Researcher: The target is a GRAM domain-containing protein from Pseudozyma flocculosa.

Target sequence: MALNWVTLDEMSSRPLPLDDERFLHSVQNAALTLDFSGSAKASYKATGRAFVTSRRVVFLIHPMPPPPPPGAPPPTSLHSLSVPHDHFQNFRYIIPIFSAAYLEAEVFPVTGGGLPQRQTGEPETPKGKLKIWFNEGGGVAFRDAVERAKKEWEEVKAKQADEDALPMLNS

Starting minibinder: NSFYRLLMRLLYRAKRRLRRDPRLGRLVRALIRQANYYGAGAASPEQLEELYQQFRYVVRQARRARRRRRRR

Folding the sequences together gives this model.
Amino acid sequence: MALNWVTLDEMSSRPLPLDDERFLHSVQNAALTLDFSGSAKASYKATGRAFVTSRRVVFLIHPMPPPPPPGAPPPTSLHSLSVPHDHFQNFRYIIPIFSAAYLEAEVFPVTGGGLPQRQTGEPETPKGKLKIWFNEGGGVAFRDAVERAKKEWEEVKAKQADEDALPMLNS
Amino acid sequence: NSFYRLLMRLLYRAKRRLRRDPRLGRLVRALIRQANYYGAGAASPEQLEELYQQFRYVVRQARRARRRRRRR
């Protein structure tokens, strides 16, 4: 998972696709929070659009500001987030009594991705708590799309592992 | 880093070949900016793979555009 690394396809206002990536579902007017606790504390909030693809969950703020000039420092607020399905774990769909439904998950930063990193002397890389609120509905369909996409990705990984495995003894 | 160096060669070759296509040329330049960012730091294999996958998408769009011109 990396902060502000999503390249846009300007004509479609969508994330620039990965190779053979399928866009499965999207919602507009979603709210996002991302919180890291522990020694490398950080917190992010945004509103915009969320996408489910065959490879990842992507969030883009709306409206997206124009790209910075060459040589400008990267933005410190969340403009985009790209979370591969492997870095999007233990998700739950929550329906509170008096607020919008939301999806929450544990998410994992990559090295050099602009998010909290493991510090010297720390046992583990910090986990993020991601929440996506569906202020205008559509959360059930989004949750179902995430669940299906993650299952399909696990099948792709299992097939690749079988093809790469050598016939070695485990006993 | 050999994978990073290969990716940079591919991106600069594509920049030259697509310079007359306004959309695909802009996308290649955006990918070069991303690649330069990683080259200055310790980019993860996952970030380099993502960038390579986006490069492959651009190549497919260039092939599609060439097929459209041939049908005239």
């Amino acid at each position: 998972m990396a902060l502000n690394w999503v390249t846009l396809d300007e004509m479609s206002s969508r994330p620039l696709p990965l190779d053979d990536e399928r866009f499965l579902h999207s919602v507009q007017n979603a709210a996002l929070t991302l919180d890291f606790s522990g020694s490398a504390k950080a917190s992010y909030k945004a509103t915009g659009r969320a996408f489910v693809t065959s490879r990842r969950v992507v969030f883009l703020i709306h409206p997206m500001p124009p790209p910075p000039p060459p040589g400008a420092p990267p933005p410190t607020s969340l403009h985009s987030l790209s979370v591969p399905h492997d870095h999007f774990q233990n998700f739950r769909y929550i329906i509170p009594i008096f607020s919008a439904a939301y999806l929450e998950a544990e998410v994992f930063p990559v090295t050099g991705g602009g998010l909290p990193q493991r510090q010297t002397g720390e046992p583990e890389t910090p986990k993020g708590k991601l929440k996506i609120w569906f202020n205008e509905g559509g959360g059930v369909a989004f949750r179902d799309a995430v669940e299906r996409a993650k299952k399909e990705w696990e099948e792709v990984k299992a097939k690749q592992a079988d093809e790469d495995a050598l016939p070695m003894l485990n006993s | 880093n050999s994978f990073y160096r290969l990716l940079m060669r591919l991106l600069y070759r594509a920049k030259r070949r697509l310079r007359r296509d306004p959309r695909l040329g802009r996308l290649v330049r955006a990918l070069i900016r991303q690649a330069n960012y990683y080259g200055a730091g310790a980019a993860s294999p996952e970030q380099l793979e993502e960038l390579y996958q986006q490069f492959r998408y651009v190549v497919r769009q260039a092939r599609r555009a060439r097929r459209r011109r041939r049908r005239r």

Modeller: Every structure and verdict here is a computed prediction, not a laboratory measurement.

Researcher: What happens with proline in place of the binder's Ser2, arginine for Phe3 and leucine for Gln53?

Modeller: That candidate is about as likely to bind as the parent, by the model, so the parent stays. In helix 1, Pro2 makes no steady contact and Arg3 reaches target Met168. In helix 3, Leu53 keeps glutamine's packing on target Leu18 and Asp19 and its hydrogen bond to Asp19, which uses only backbone atoms.

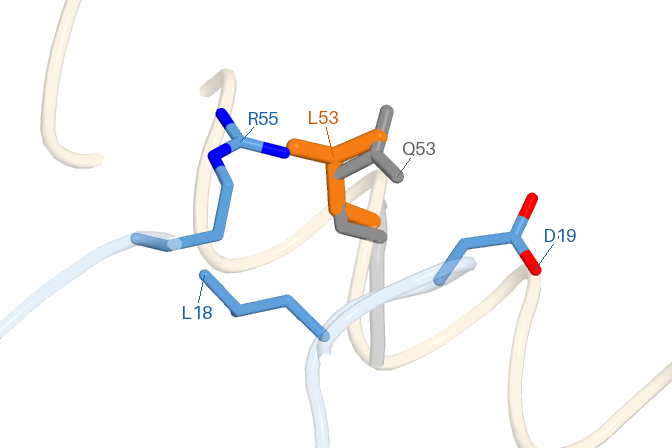
Leucine replacing Gln53 near target Leu18 and Asp19, with the old side chain gray, the new one orange and target residues blue. In every panel, a dashed line is a polar contact in that particular model; some don't hold up in repeat predictions, and the text doesn't count them.

Researcher: And phenylalanine in place of Tyr38, asparagine for Gln53 and methionine for Arg56?

Modeller: Expect a much weaker binder, with no reliable placement. In the parent, helix 2's Tyr38 rests on target Trp5, while binder Arg56 forms a salt bridge with target Asp19. Methionine cannot pair charges, but no mutation can be singled out.

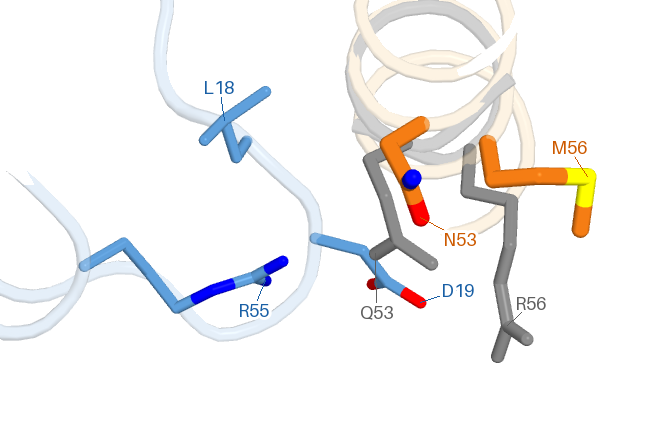
Asparagine at 53 and methionine at 56, near target Leu18 and Asp19.

Researcher: Suppose methionine replaces both Arg26 and Arg56, with threonine for Gln34 and phenylalanine for Tyr37?

Modeller: Binding becomes far less likely, by the model, and the pose is uncertain. The arginines' salt bridges to target Glu10 and Asp19 become impossible. Threonine may also be too short for Gln34's hydrogen bond to the target's Trp5 backbone.

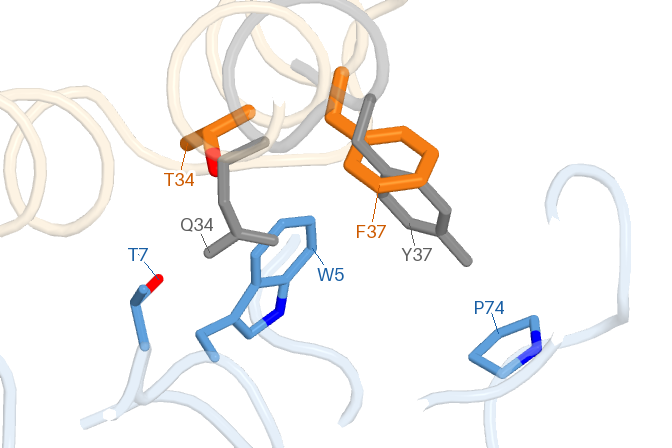
Phenylalanine at 37 and threonine at 34, overlaid on the parent's pose near target Trp5, Thr7 and Pro74.

Researcher: What about glutamine in place of Leu27, leucine for Tyr37 and arginine for Ala40?

Modeller: This is expected to be a stronger binder and becomes the parent. In helix 2, Gln27 still packs on target Leu16, while Leu37 trades tyrosine's contact with target Pro74 for Trp5 and Pro68. Binder Leu51 also meets Trp5, and Arg40, in a loop, has no steady partner. Better nonpolar packing around the tryptophan may explain the gain.

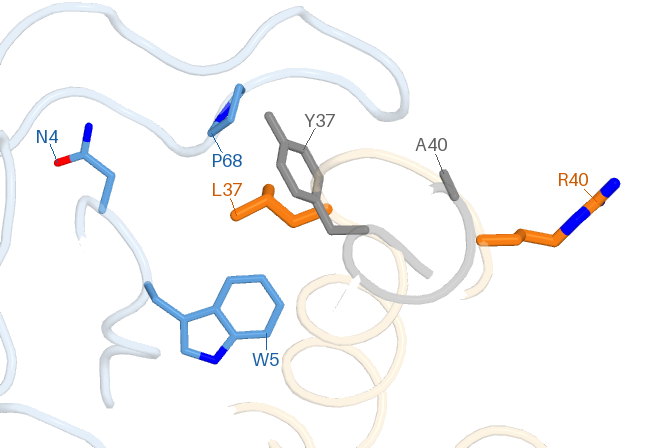
Leucine at 37 and arginine at 40 near target Asn4, Trp5 and Pro68, with the old binder overlaid on the new pose.

Researcher: How about leucine in place of Ala30, tyrosine back for Leu37 and proline for Gln53?

Modeller: The model finds it much less likely to bind and settles on no pose. Ala30 only grazes target Thr7, so leucine might crowd it. Proline probably distorts helix 3 where it meets target Asp19.

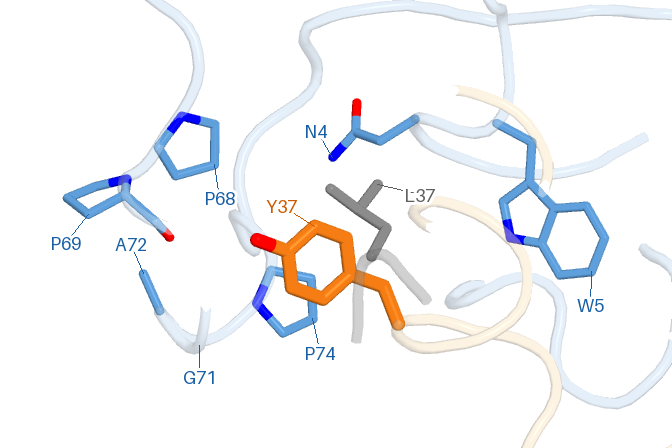
Tyrosine replacing Leu37 near target Trp5, Pro68 and Pro74.

Researcher: In helix 3, what of isoleucine in place of both Glu50 and Leu51, arginine for Gln54 and histidine for Arg60?

Modeller: A far weaker binder is expected, without a dependable pose. The parent's Glu50 and Arg60 pair with the target's Arg56 and Asp19, and Gln54 hydrogen-bonds to the target's Leu16 backbone. Disturbing these together may be too much.

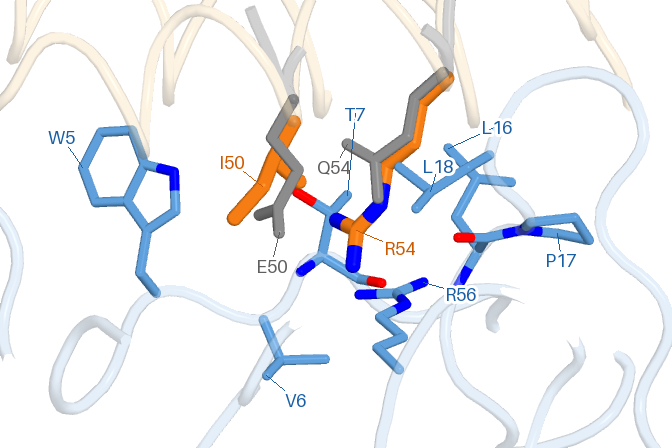
Arginine at 54 and isoleucine at 50, overlaid on the parent's pose near target Leu16, Leu18 and Arg56.

Researcher: And arginine in place of Phe3, serine for Arg26, alanine for Glu46 and glutamine for Glu49?

Modeller: It is more likely to bind, by the model, and takes over as parent. The pose shifts: helix 3's Ala46 packs on target Trp5, where glutamate touched Val110, and binder Gln34, Tyr38 and Leu51 stop packing on that ring. Ser26 gives up the salt bridge to target Glu10, but binder Arg33 supplies one. Arg3 and Gln49 make no steady contact. A small side chain at 46 may help this seating, though nothing isolates it.

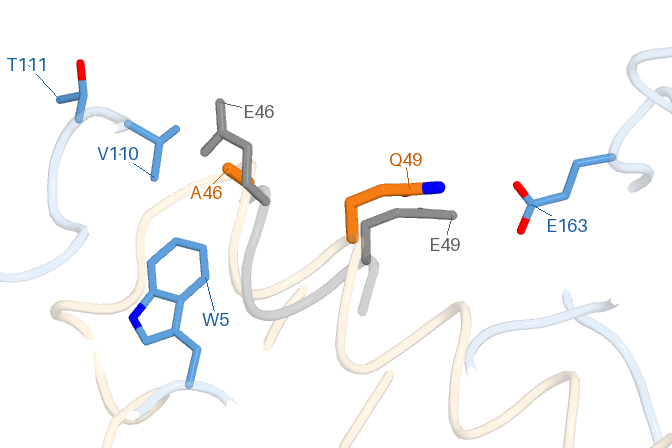
Alanine at 46 and glutamine at 49, near target Trp5, Val110 and Thr111.

Researcher: What follows from methionine in place of Gln27, arginine for both Leu37 and Glu50, and alanine for Arg66?

Modeller: The candidate is expected to be a much weaker binder. Met27 loses the hydrogen bond to target Asp9, and Arg37 touches target Pro68 but no longer Pro74. Arg50 bonds to target Ser82 yet sits near target Arg56, probably turning attraction into repulsion. The binder shifts, and Gln34 releases the target's Asn4 and Trp5 backbone.

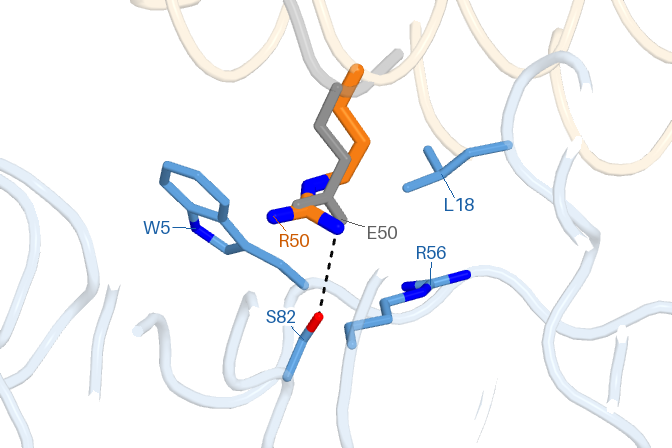
Arginine replacing Glu50 near target Trp5, Arg56 and Ser82.

Researcher: Consider leucine in place of both Glu50 and Gln54, asparagine for Tyr57 and methionine for Val59.

Modeller: By the model, that is far less likely to bind. Leu54 still packs on target Leu16 and Leu18 but cannot make glutamine's hydrogen bonds to Thr7 and the Leu16 backbone. Asn57 bonds to the target's Pro17 backbone while leaving Leu16, and Leu50 forfeits the salt bridge. The pose moves, again breaking Gln34's backbone bonds.

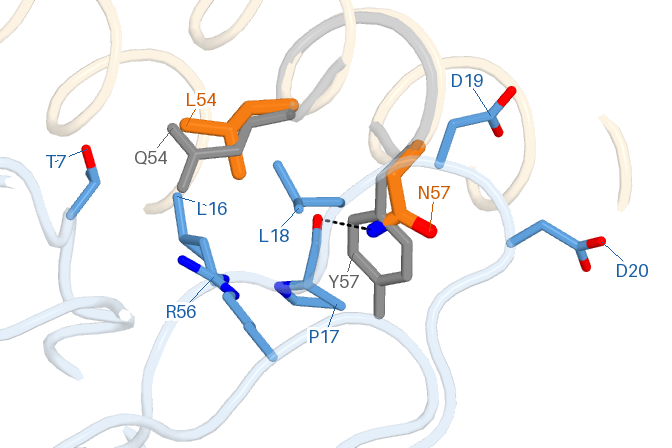
Leucine at 54 and asparagine at 57, near target Thr7, Leu16, Pro17 and Leu18.

Researcher: What about isoleucine in place of Ala30, histidine for Leu31, glycine for Ala46 and glutamine for Arg63?

Modeller: The expectation is a much weaker binder, with no clear pose. Helix 2's Leu31 lies against target Thr7 and Leu16, where polar histidine may fit poorly. Glycine also removes the methyl group touching target Trp5.

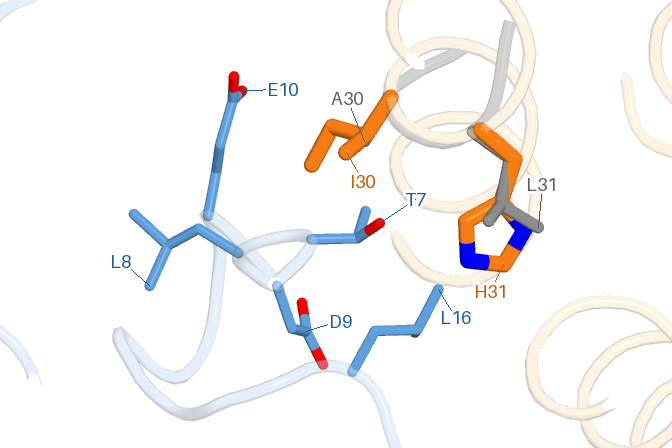
Histidine at 31 and isoleucine at 30, overlaid on the parent's pose near target Thr7, Leu8 and Leu16.

Researcher: And histidine in place of Gln27, serine for Tyr38, aspartate for Tyr52 and valine for Tyr57?

Modeller: Its chance of binding falls sharply, by the model. His27 preserves the contacts with target Asp9 and Leu16, so lost rings seem likelier causes. Ser38 abandons target Asn4 and Pro74, and Val57 leaves Leu16 and only brushes Pro17.

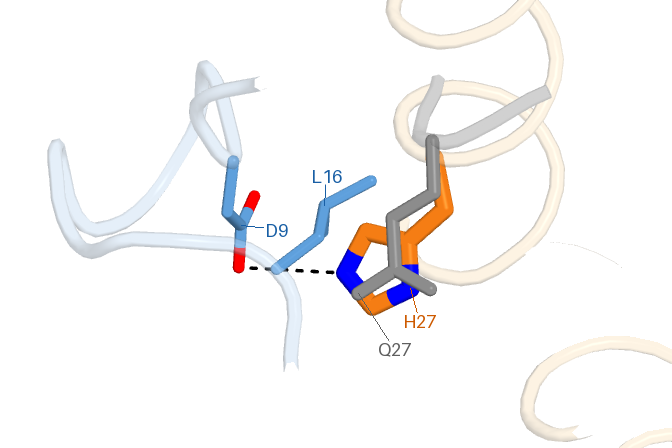
Histidine replacing Gln27 beside target Asp9 and Leu16.

Researcher: How does phenylalanine in place of Gln47 fare, with methionine for both Glu50 and Arg56, and lysine for Gln53?

Modeller: It is expected to bind about as well as the parent, which stays. Salt bridges to the target's Arg56 and Asp19 vanish, but Phe47 and Met50 pack on target Trp5, Met56 still touches Asp19, and Lys53 keeps the backbone bond. Added packing may compensate, so neither bridge appears essential.

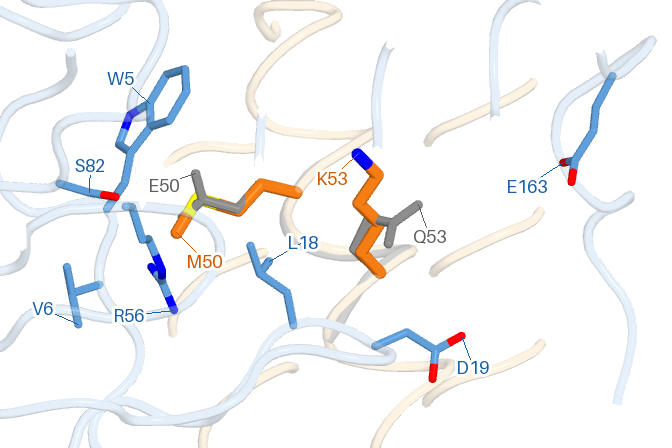
Lysine at 53 and methionine at 50, near target Trp5, Leu18, Asp19 and Arg56.

Researcher: What if alanine goes in place of Leu6, and arginine replaces Gln34, Ala46 and Gln47?

Modeller: That should be a far weaker binder, by the model. Arg34 adds hydrogen bonds to target Val6 and Thr7, and Arg46 leaves Trp5 for a salt bridge with target Asp86. However, binder Leu31 loses target Thr7, and Leu37 loses Pro68 and Pro74. New polar contacts apparently don't repay that packing.

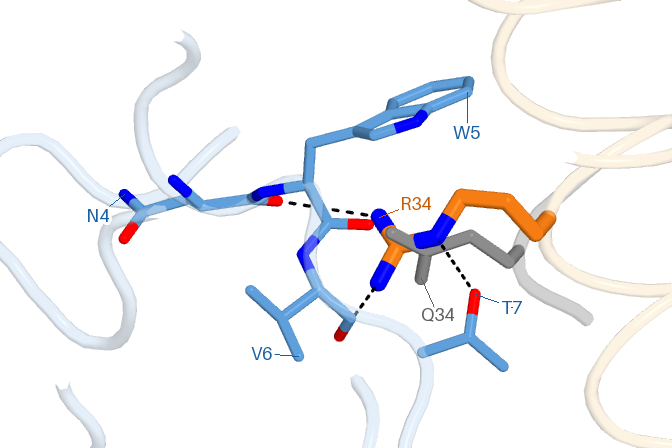
Arginine replacing Gln34 beside target Asn4, Trp5, Val6 and Thr7.

Researcher: And phenylalanine in place of Gln34, tryptophan for Tyr38, leucine for Ala46 and lysine for Arg63?

Modeller: The model rates binding much less likely and offers no trustworthy pose. Phenylalanine cannot make Gln34's hydrogen bonds, and the bulkier side chains may crowd target Asn4 and Trp5.

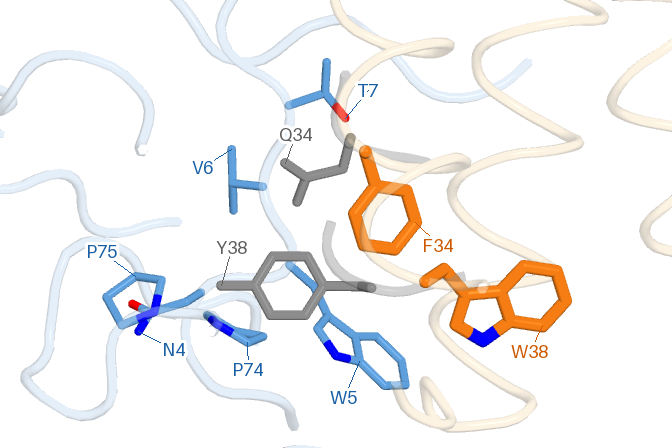
Tryptophan at 38 and phenylalanine at 34, overlaid on the parent's pose near target Asn4, Trp5 and Pro74.

Researcher: What about arginine in place of Leu6, leucine for Gln53, tyrosine for Phe55 and alanine for Arg66?

Modeller: A weaker binder is expected. Leu53 keeps target Leu18 and the Asp19 backbone bond but stops packing on Asp19, and the other sites make no steady contact. The pose shifts, taking Leu37 off the target's prolines. Leu53 was tolerated earlier, and the contacts don't reveal what causes the shift.

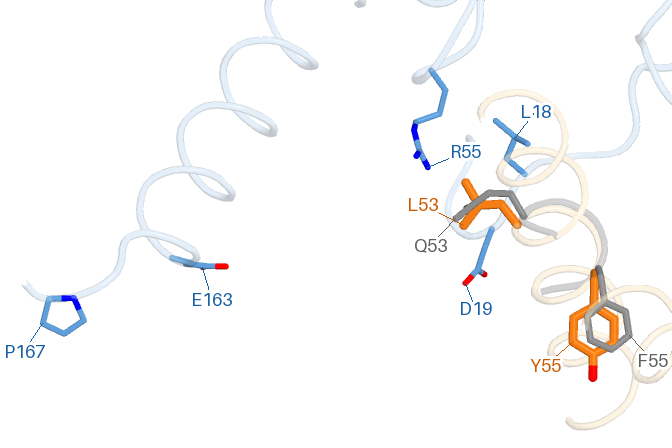
Leucine at 53 and tyrosine at 55, with target Leu18, Asp19 and Glu163.

Researcher: And valine in place of Ala14, with glutamate for both Gln47 and Tyr57?

Modeller: That candidate is far less likely to bind, by the model. Val14 has no steady contact, and Glu47 still touches target Trp5. Glu57 loses target Leu16 and brings negative charge near Asp19 and Asp20, which probably repel it.

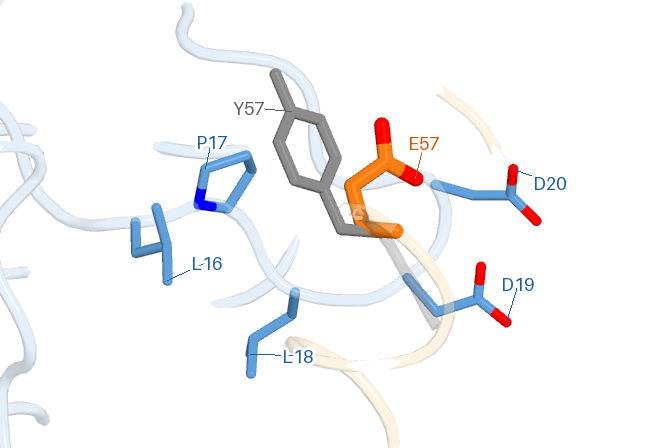
Glutamate replacing Tyr57 near target Leu16, Pro17, Asp19 and Asp20.

Researcher: Which design comes out best?

Modeller: The one carrying Arg3, Ser26, Gln27, Leu37, Arg40, Ala46 and Gln49. It is expected to be a much stronger binder than the starting design, with a confidently predicted interface.

Final sequence: NSRYRLLMRLLYRAKRRLRRDPRLGSQVRALIRQANLYGRGAASPAQLQELYQQFRYVVRQARRARRRRRRR

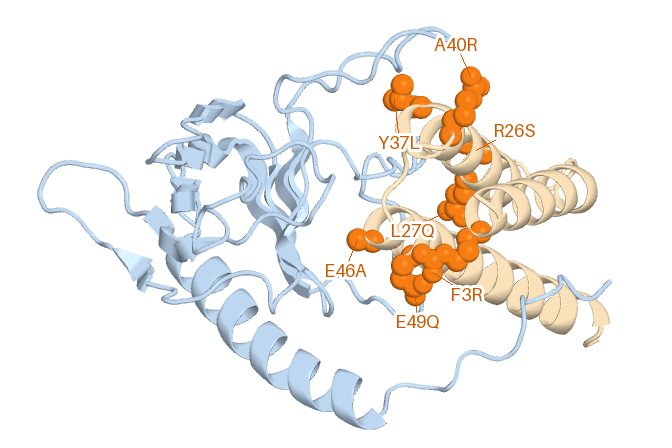
The final complex, with the target pale blue, the binder pale orange and side chains that differ from the start as orange spheres.

Researcher: What does this target want from a binder?

Modeller: The predictions favor helices 2 and 3 lying against the target's N-terminal loop, though grouped mutations make each preference an inference. Nonpolar packing comes from binder Leu31 on target Thr7 and Leu16, Leu37 on Pro68 and Pro74, small Ala46 on Trp5, and the Tyr57 ring on Leu16 and Pro17.

They also favor side chains that hydrogen-bond to the target's backbone: Gln34 to Asn4 and Trp5, Tyr38 to Asn4, and Gln54 to Leu16. Binder Gln27 bonds to target Asp9, while Arg33 and Arg60 complement target Glu10 and Asp19. Binder positions 47, 50, 53 and 56 allow some variation.

The predictions argue against an acid at 57, a positive charge at 50, proline within helix 3, extra bulk at 30, 34 or 46, and new polar contacts that cost existing packing.